Researcher: A tryptophan on one strand of our target, a Rieske (2Fe-2S) protein from Pseudonocardiaceae, sits at the centre of the site for a 67-residue minibinder.

The target sequence is: MVLVPLGDGAGASAWVVTAPDGRDVAVFRLDDGSLRAVQAACPHRAGPLAEGRLLQAGDGAADATIMCPSHWYRFSLETGRNMTMPGDGLACYPVVDHDGVPHAELPPPPVPSSWSERLRAHARGDV

The starting binder is: QIYRFLERARDRMEAVELLIDELDREGKIDDKETFRQNARQNIDAFKSDEELESQIERSIRFHLGRQ

Predicted complex (target, then binder):
Amino acid sequence: MVLVPLGDGAGASAWVVTAPDGRDVAVFRLDDGSLRAVQAACPHRAGPLAEGRLLQAGDGAADATIMCPSHWYRFSLETGRNMTMPGDGLACYPVVDHDGVPHAELPPPPVPSSWSERLRAHARGDV
Amino acid sequence: QIYRFLERARDRMEAVELLIDELDREGKIDDKETFRQNARQNIDAFKSDEELESQIERSIRFHLGRQ
């Protein structure tokens, strides 16, 4: 488990923090002041989610969502679910208070699979 | 500049089509069909034209601000 301090965003409603291992985390402040932390890169083509539009429910119990500015995929900030179509969702990180400072709880970084990475490189023609 | 598409468009989806066409003309968008499809799925999620205009502005800044 990796704890990443989120800061206060200097008054912004969306910002990015970087974990010690280099993973970027997008942080969003909702209207009620609560924070949400998710992967910063859109799963489609790595669009910058923190530069997207935060949309808070127009109907019923709908989740707060973030719409990527690149190709307008929209994701739940509560579950990470792709709200535009079935497909890859976002990693969502629990926000916890640690000594009075909000932190995101990230899983340990995955052990790289160089074999899988080599296969992907060959499929793209990168060698 | 950021609101010109909504001034020319008859409805919200036409405003997005004008945006996609402009980005395509500038050579600044890949996968425009995905963009179009996603816009159709989300167009009614905007509570106001101001919210739509904000998203259009963000898309312009992202796509046209890239090097």

How do they meet?

Modeller: That tryptophan is the target's Trp72, surrounded by binder residues including Phe35, Phe46 and Leu52. The binder's third helix runs past the target's His71 and Tyr73, and its fourth past Arg53 and Pro69. Every structure and outcome here is a prediction, with no measured affinity behind it.

Researcher: Each mutation is in the binder and is compared with the current lead. What about phenylalanine 62 to tyrosine?

Modeller: The mutant is level by the score, so the starting design stays. Either ring rests on the target's Pro48, Pro69 and Ser70 from the fourth helix, and the hydroxyl adds no contact.

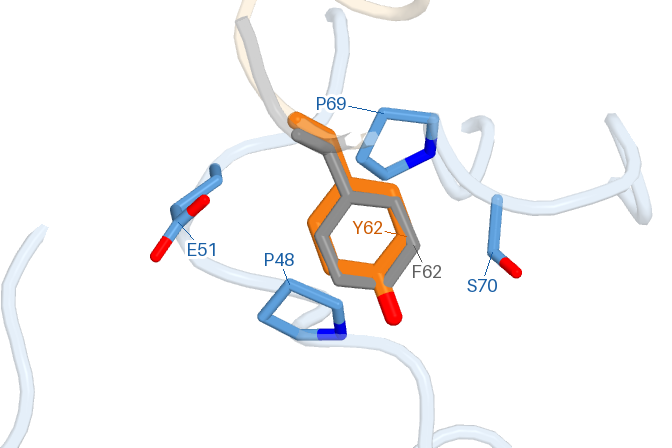
Phenylalanine 62 to tyrosine near target Pro48, Pro69 and Ser70, with the old side chain gray, the new one orange and target residues blue. The close-ups each come from a single predicted structure, whose polar contacts are dashed; the discussion ignores those that don't recur across predictions.

Researcher: And lysine 47 to glutamine?

Modeller: The score hardly moves, and the lead stands. This loop lysine hydrogen-bonds to the backbone of the target's Gln56, while glutamine finds no lasting partner. That bond seems dispensable.

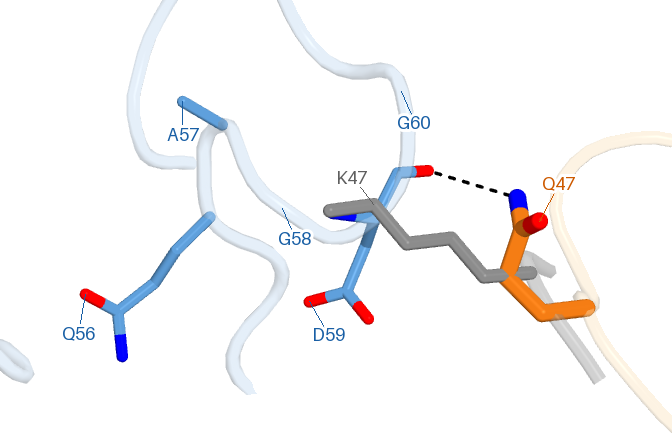
Lysine 47 to glutamine beside target residues Gln56 to Gly60.

Researcher: How does phenylalanine 35 to serine fare?

Modeller: It is far inferior by the score. Phe35, on the third helix, lies against the target's His71 and Trp72. With serine the binder cannot be placed confidently, which suggests those rings need a large partner.

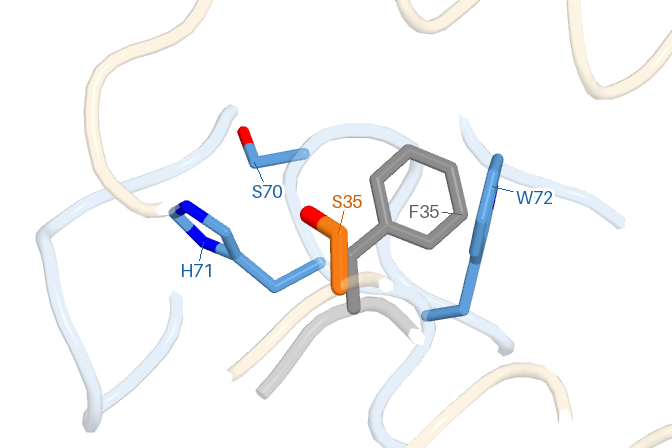
Phenylalanine 35 to serine near target Ser70, His71 and Trp72.

Researcher: Threonine 34 to glutamate?

Modeller: By the score this mutant is far superior, and it becomes the current lead. Threonine, also on the third helix, only leans on the target's Tyr73. Glutamate keeps that contact, hydrogen-bonds to Tyr73 and forms a salt bridge with the target's Arg45. Its reach and negative charge probably suit this polar patch, although the binder's Gln41 loosens from the target's Thr84.

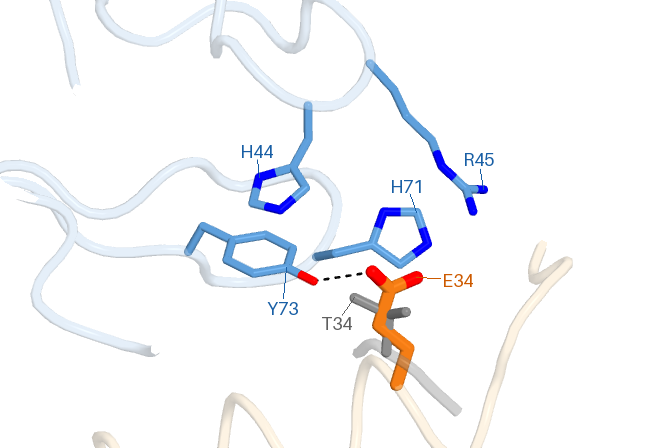
Threonine 34 to glutamate with target His44, Arg45, His71 and Tyr73.

Researcher: What does glutamine 55 to phenylalanine do?

Modeller: It gives a far inferior score. From the fourth helix, Gln55 hydrogen-bonds to the backbone of the target's Arg53 and Cys68. Phenylalanine touches more residues but cannot make those bonds, probably leaving backbone groups unsatisfied. New hydrogen bonds appear elsewhere, but the binder's Glu34 loses its salt bridge.

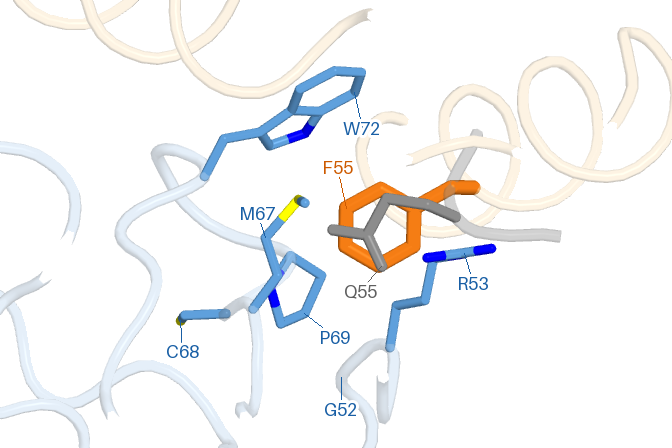
Glutamine 55 to phenylalanine among target Arg53, Met67, Cys68 and Trp72.

Researcher: Phenylalanine 35 to leucine?

Modeller: This one is far inferior by the score. Leucine still meets the target's His71 and Trp72, yet the binder's Lys47 and Arg58 each lose a hydrogen bond to the target's backbone. Taken with serine, this suggests the site wants a broad, flat ring, beyond mere hydrophobicity.

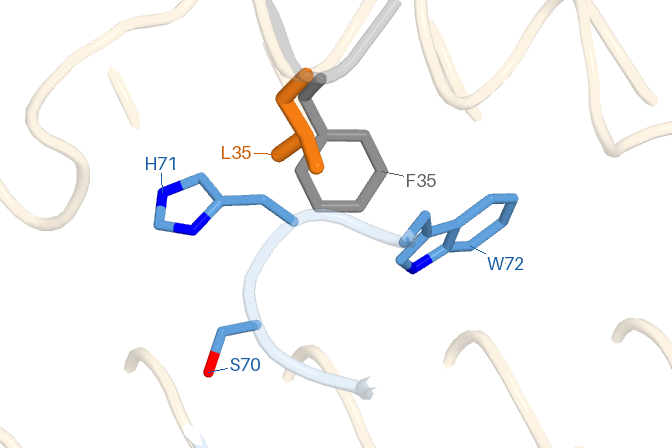
Phenylalanine 35 to leucine near target Ser70, His71 and Trp72.

Researcher: What of aspartate 31 to phenylalanine?

Modeller: The score rates it far inferior. In the current lead this loop aspartate has no persistent target contact, whereas phenylalanine lies against the target's Arg45 and His71. Other contacts appear too, and the binder's Lys47 loses its bond. These changes don't explain the drop, though losing an acid near an arginine may contribute.

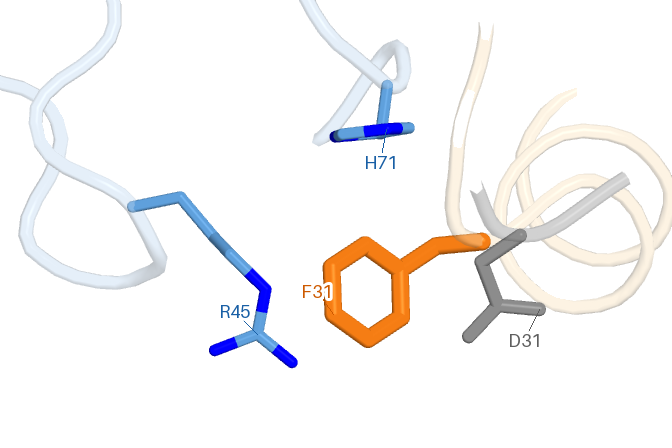
Aspartate 31 to phenylalanine beside target Arg45 and His71.

Researcher: And phenylalanine 62 to tyrosine, with Glu34 present?

Modeller: Here it is inferior by the score. The ring keeps the same partners, but the binder's Gln55 loses its bond to the backbone of the target's Arg53. Nothing local accounts for that.

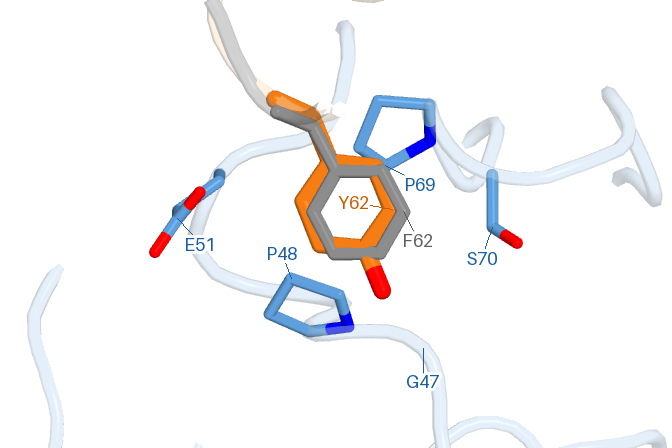
Phenylalanine 62 to tyrosine near target Pro48, Pro69 and Ser70.

Researcher: Phenylalanine 62 to histidine?

Modeller: That is about even by the score, so Phe62 stays. Histidine covers the target's Pro48, Pro69 and Ser70 too, and the binder's Gln55 gains a backbone bond to the target's Met67. A smaller, more polar ring appears sufficient.

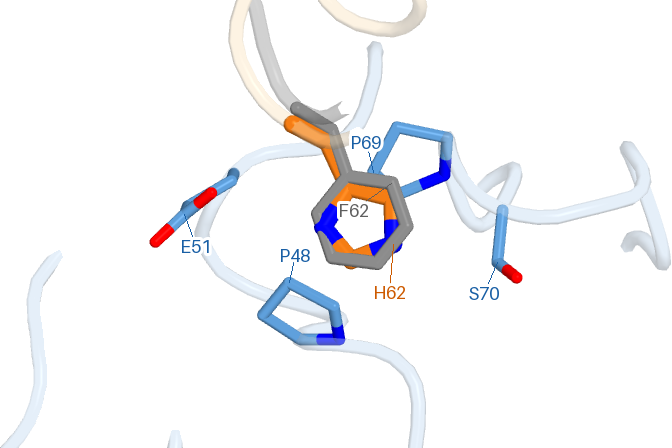
Phenylalanine 62 to histidine near target Pro48, Pro69 and Ser70.

Researcher: How about asparagine 42 to glutamine?

Modeller: The mutant comes out far inferior by the score. Asn42, on the third helix, hydrogen-bonds to the target's Arg74, Thr84 and Trp72 backbone. Glutamine loses Thr84, and the binder's Ala45 and Phe46 lose packing contacts, while its Lys47 switches to a salt bridge with the target's Asp59. One extra methylene seems too much for this snug network.

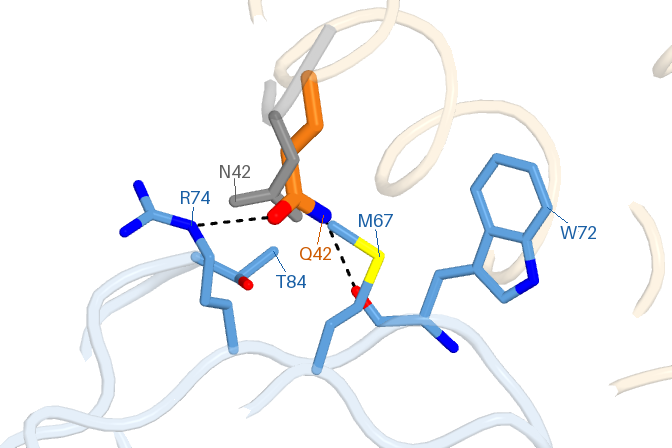
Asparagine 42 to glutamine with target Met67, Trp72, Arg74 and Thr84.

Researcher: Arginine 61 to tyrosine?

Modeller: By the score, far inferior. On the fourth helix, arginine has no regular target partner, and tyrosine merely grazes the target's Glu51. The binder's Ala45 and Lys47 lose contacts, but the reason for so large a fall is unclear.

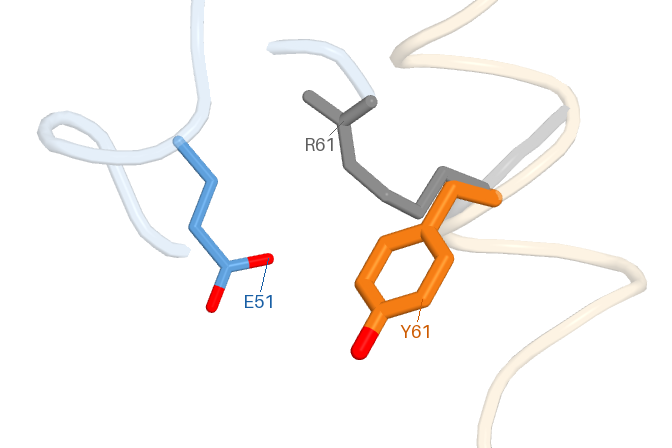
Arginine 61 to tyrosine near target Glu51.

Researcher: Serine 54 to aspartate?

Modeller: This mutant is far superior by the score and takes over as the current lead, keeping Glu34. Serine only brushes the target's Arg53 from the fourth helix, while aspartate presses against it and forms a salt bridge. The binder's Glu51 also settles against the target's Arg53 and Leu55, and its Gln55 bonds to the target's Met67 backbone. Charge pairing probably steadies this helix on the target.

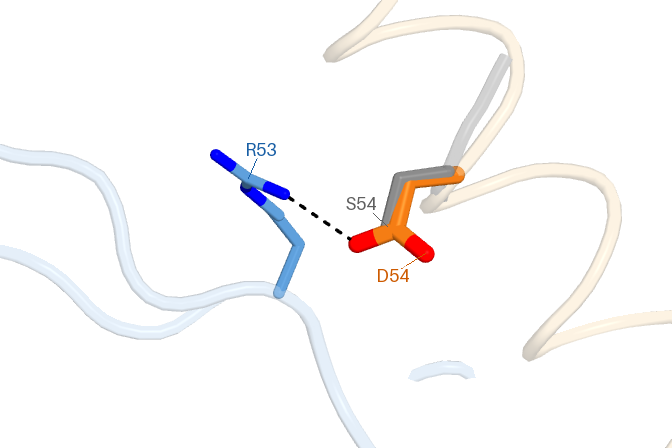
Serine 54 to aspartate beside target Arg53.

Researcher: With Asp54 in place, what about phenylalanine 62 to tyrosine?

Modeller: The score is essentially unchanged, as are the ring's contacts, so the lead stays. In none of these backgrounds does the hydroxyl help.

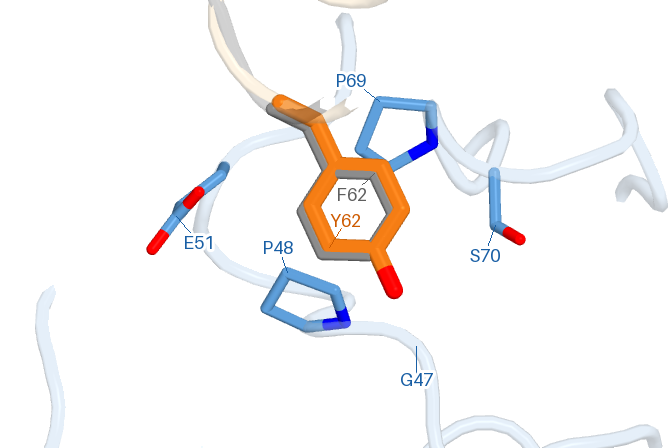
Phenylalanine 62 to tyrosine near target Pro48, Pro69 and Ser70.

Researcher: Arginine 58 to phenylalanine?

Modeller: It proves far inferior by the score. Arg58 reaches from the fourth helix to hydrogen-bond with the backbone of the target's Glu51 and Gly52. Phenylalanine sits on Gly52 and Pro69 without those bonds, and the binder's Glu51 and Asp54 lose contacts with the target's Arg53. The arginine probably helps hold this polar cluster together.

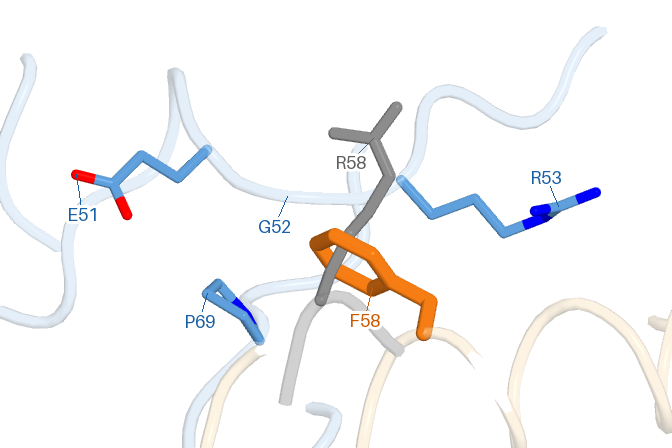
Arginine 58 to phenylalanine with target Glu51, Gly52, Arg53 and Pro69.

Researcher: Glutamine 37 to arginine?

Modeller: It roughly ties by the score and is not kept. Glutamine, on the third helix, has no stable target contact. Arginine hydrogen-bonds to the target's Tyr73 and touches Met85, but these seemingly peripheral contacts bring no clear gain.

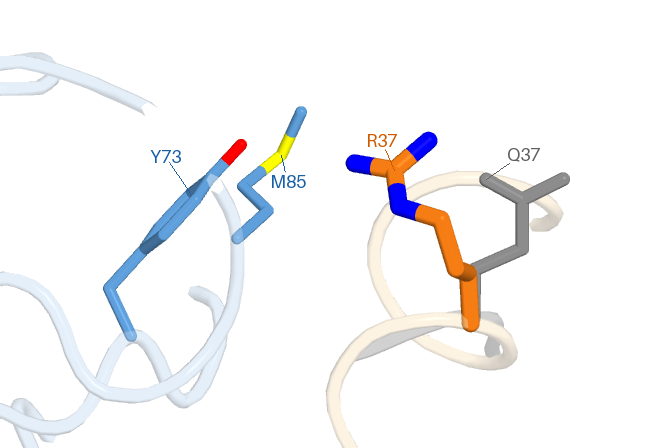
Glutamine 37 to arginine near target Tyr73 and Met85.

Researcher: Glutamine 41 to isoleucine?

Modeller: The score shows no real difference, and the lead remains. Isoleucine turns the third helix's glancing contact with the target's Thr84 into firmer packing, which apparently matters little.

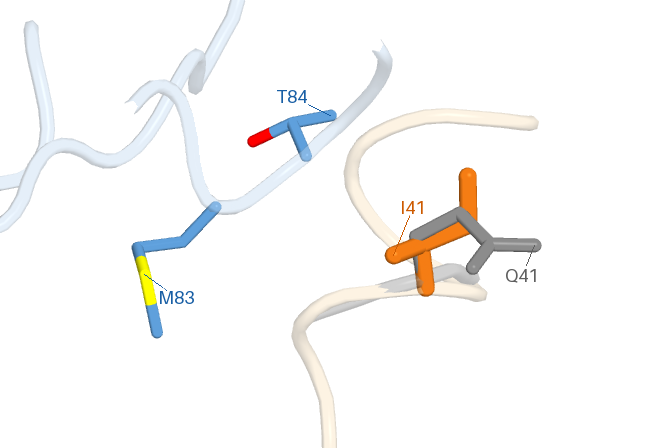
Glutamine 41 to isoleucine beside target Met83 and Thr84.

Researcher: And glutamine 55 to phenylalanine, next to Asp54?

Modeller: Again the mutant is far inferior by the score. The ring gives up backbone bonds to the target's Arg53, Met67 and Cys68, and the binder's Asp30, Ala45 and Phe46 each lose a contact. As before, wider packing seems a poor substitute for the amide.

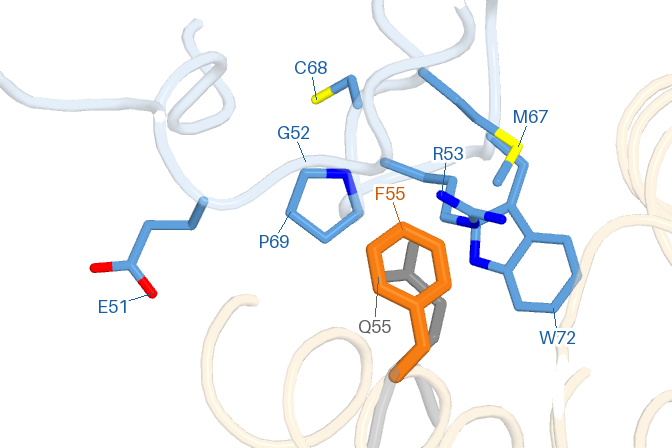
Glutamine 55 to phenylalanine among target Arg53, Met67, Cys68 and Trp72, with the old binder laid onto the new pose.

Researcher: Which design is best overall?

Modeller: The one carrying threonine 34 to glutamate and serine 54 to aspartate. It is far superior to the start by the score, with a confidently predicted interface. In that model the binder's Glu34 hydrogen-bonds to the target's His44 and Tyr73, while its Asp30 supplies the salt bridge to Arg45.

Its sequence is: QIYRFLERARDRMEAVELLIDELDREGKIDDKEEFRQNARQNIDAFKSDEELEDQIERSIRFHLGRQ

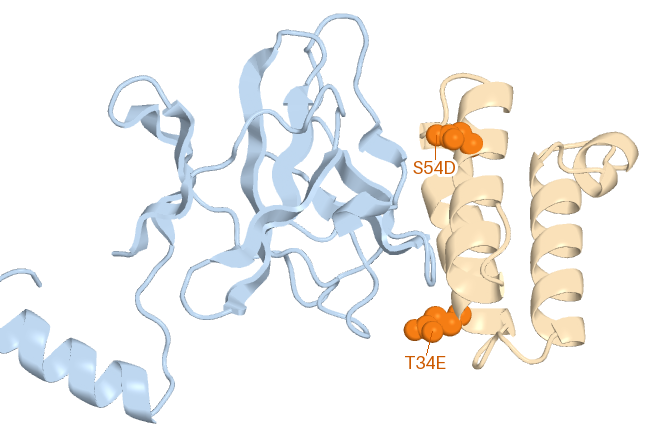
The final complex, with the target pale blue, the binder pale orange and the side chains that differ from the start as orange spheres.

Researcher: So what does this target want from a binder?

Modeller: The predictions favor a hydrophobic cradle around the target's Trp72, with phenylalanine at binder position 35. They favor acids at binder positions 34 and 54, facing the target's Arg45 patch and Arg53. The binder's Asn42, Gln55 and Arg58 supply hydrogen bonds, many to the target's backbone, and are best kept. Position 62 accepts more than one kind of ring, and 37, 41 and 47 tolerate the mutations tried. The predictions argue against shrinking Phe35, lengthening Asn42, or putting aromatic rings in place of the binder's polar residues at 31, 55, 58 and 61, even where that adds contacts.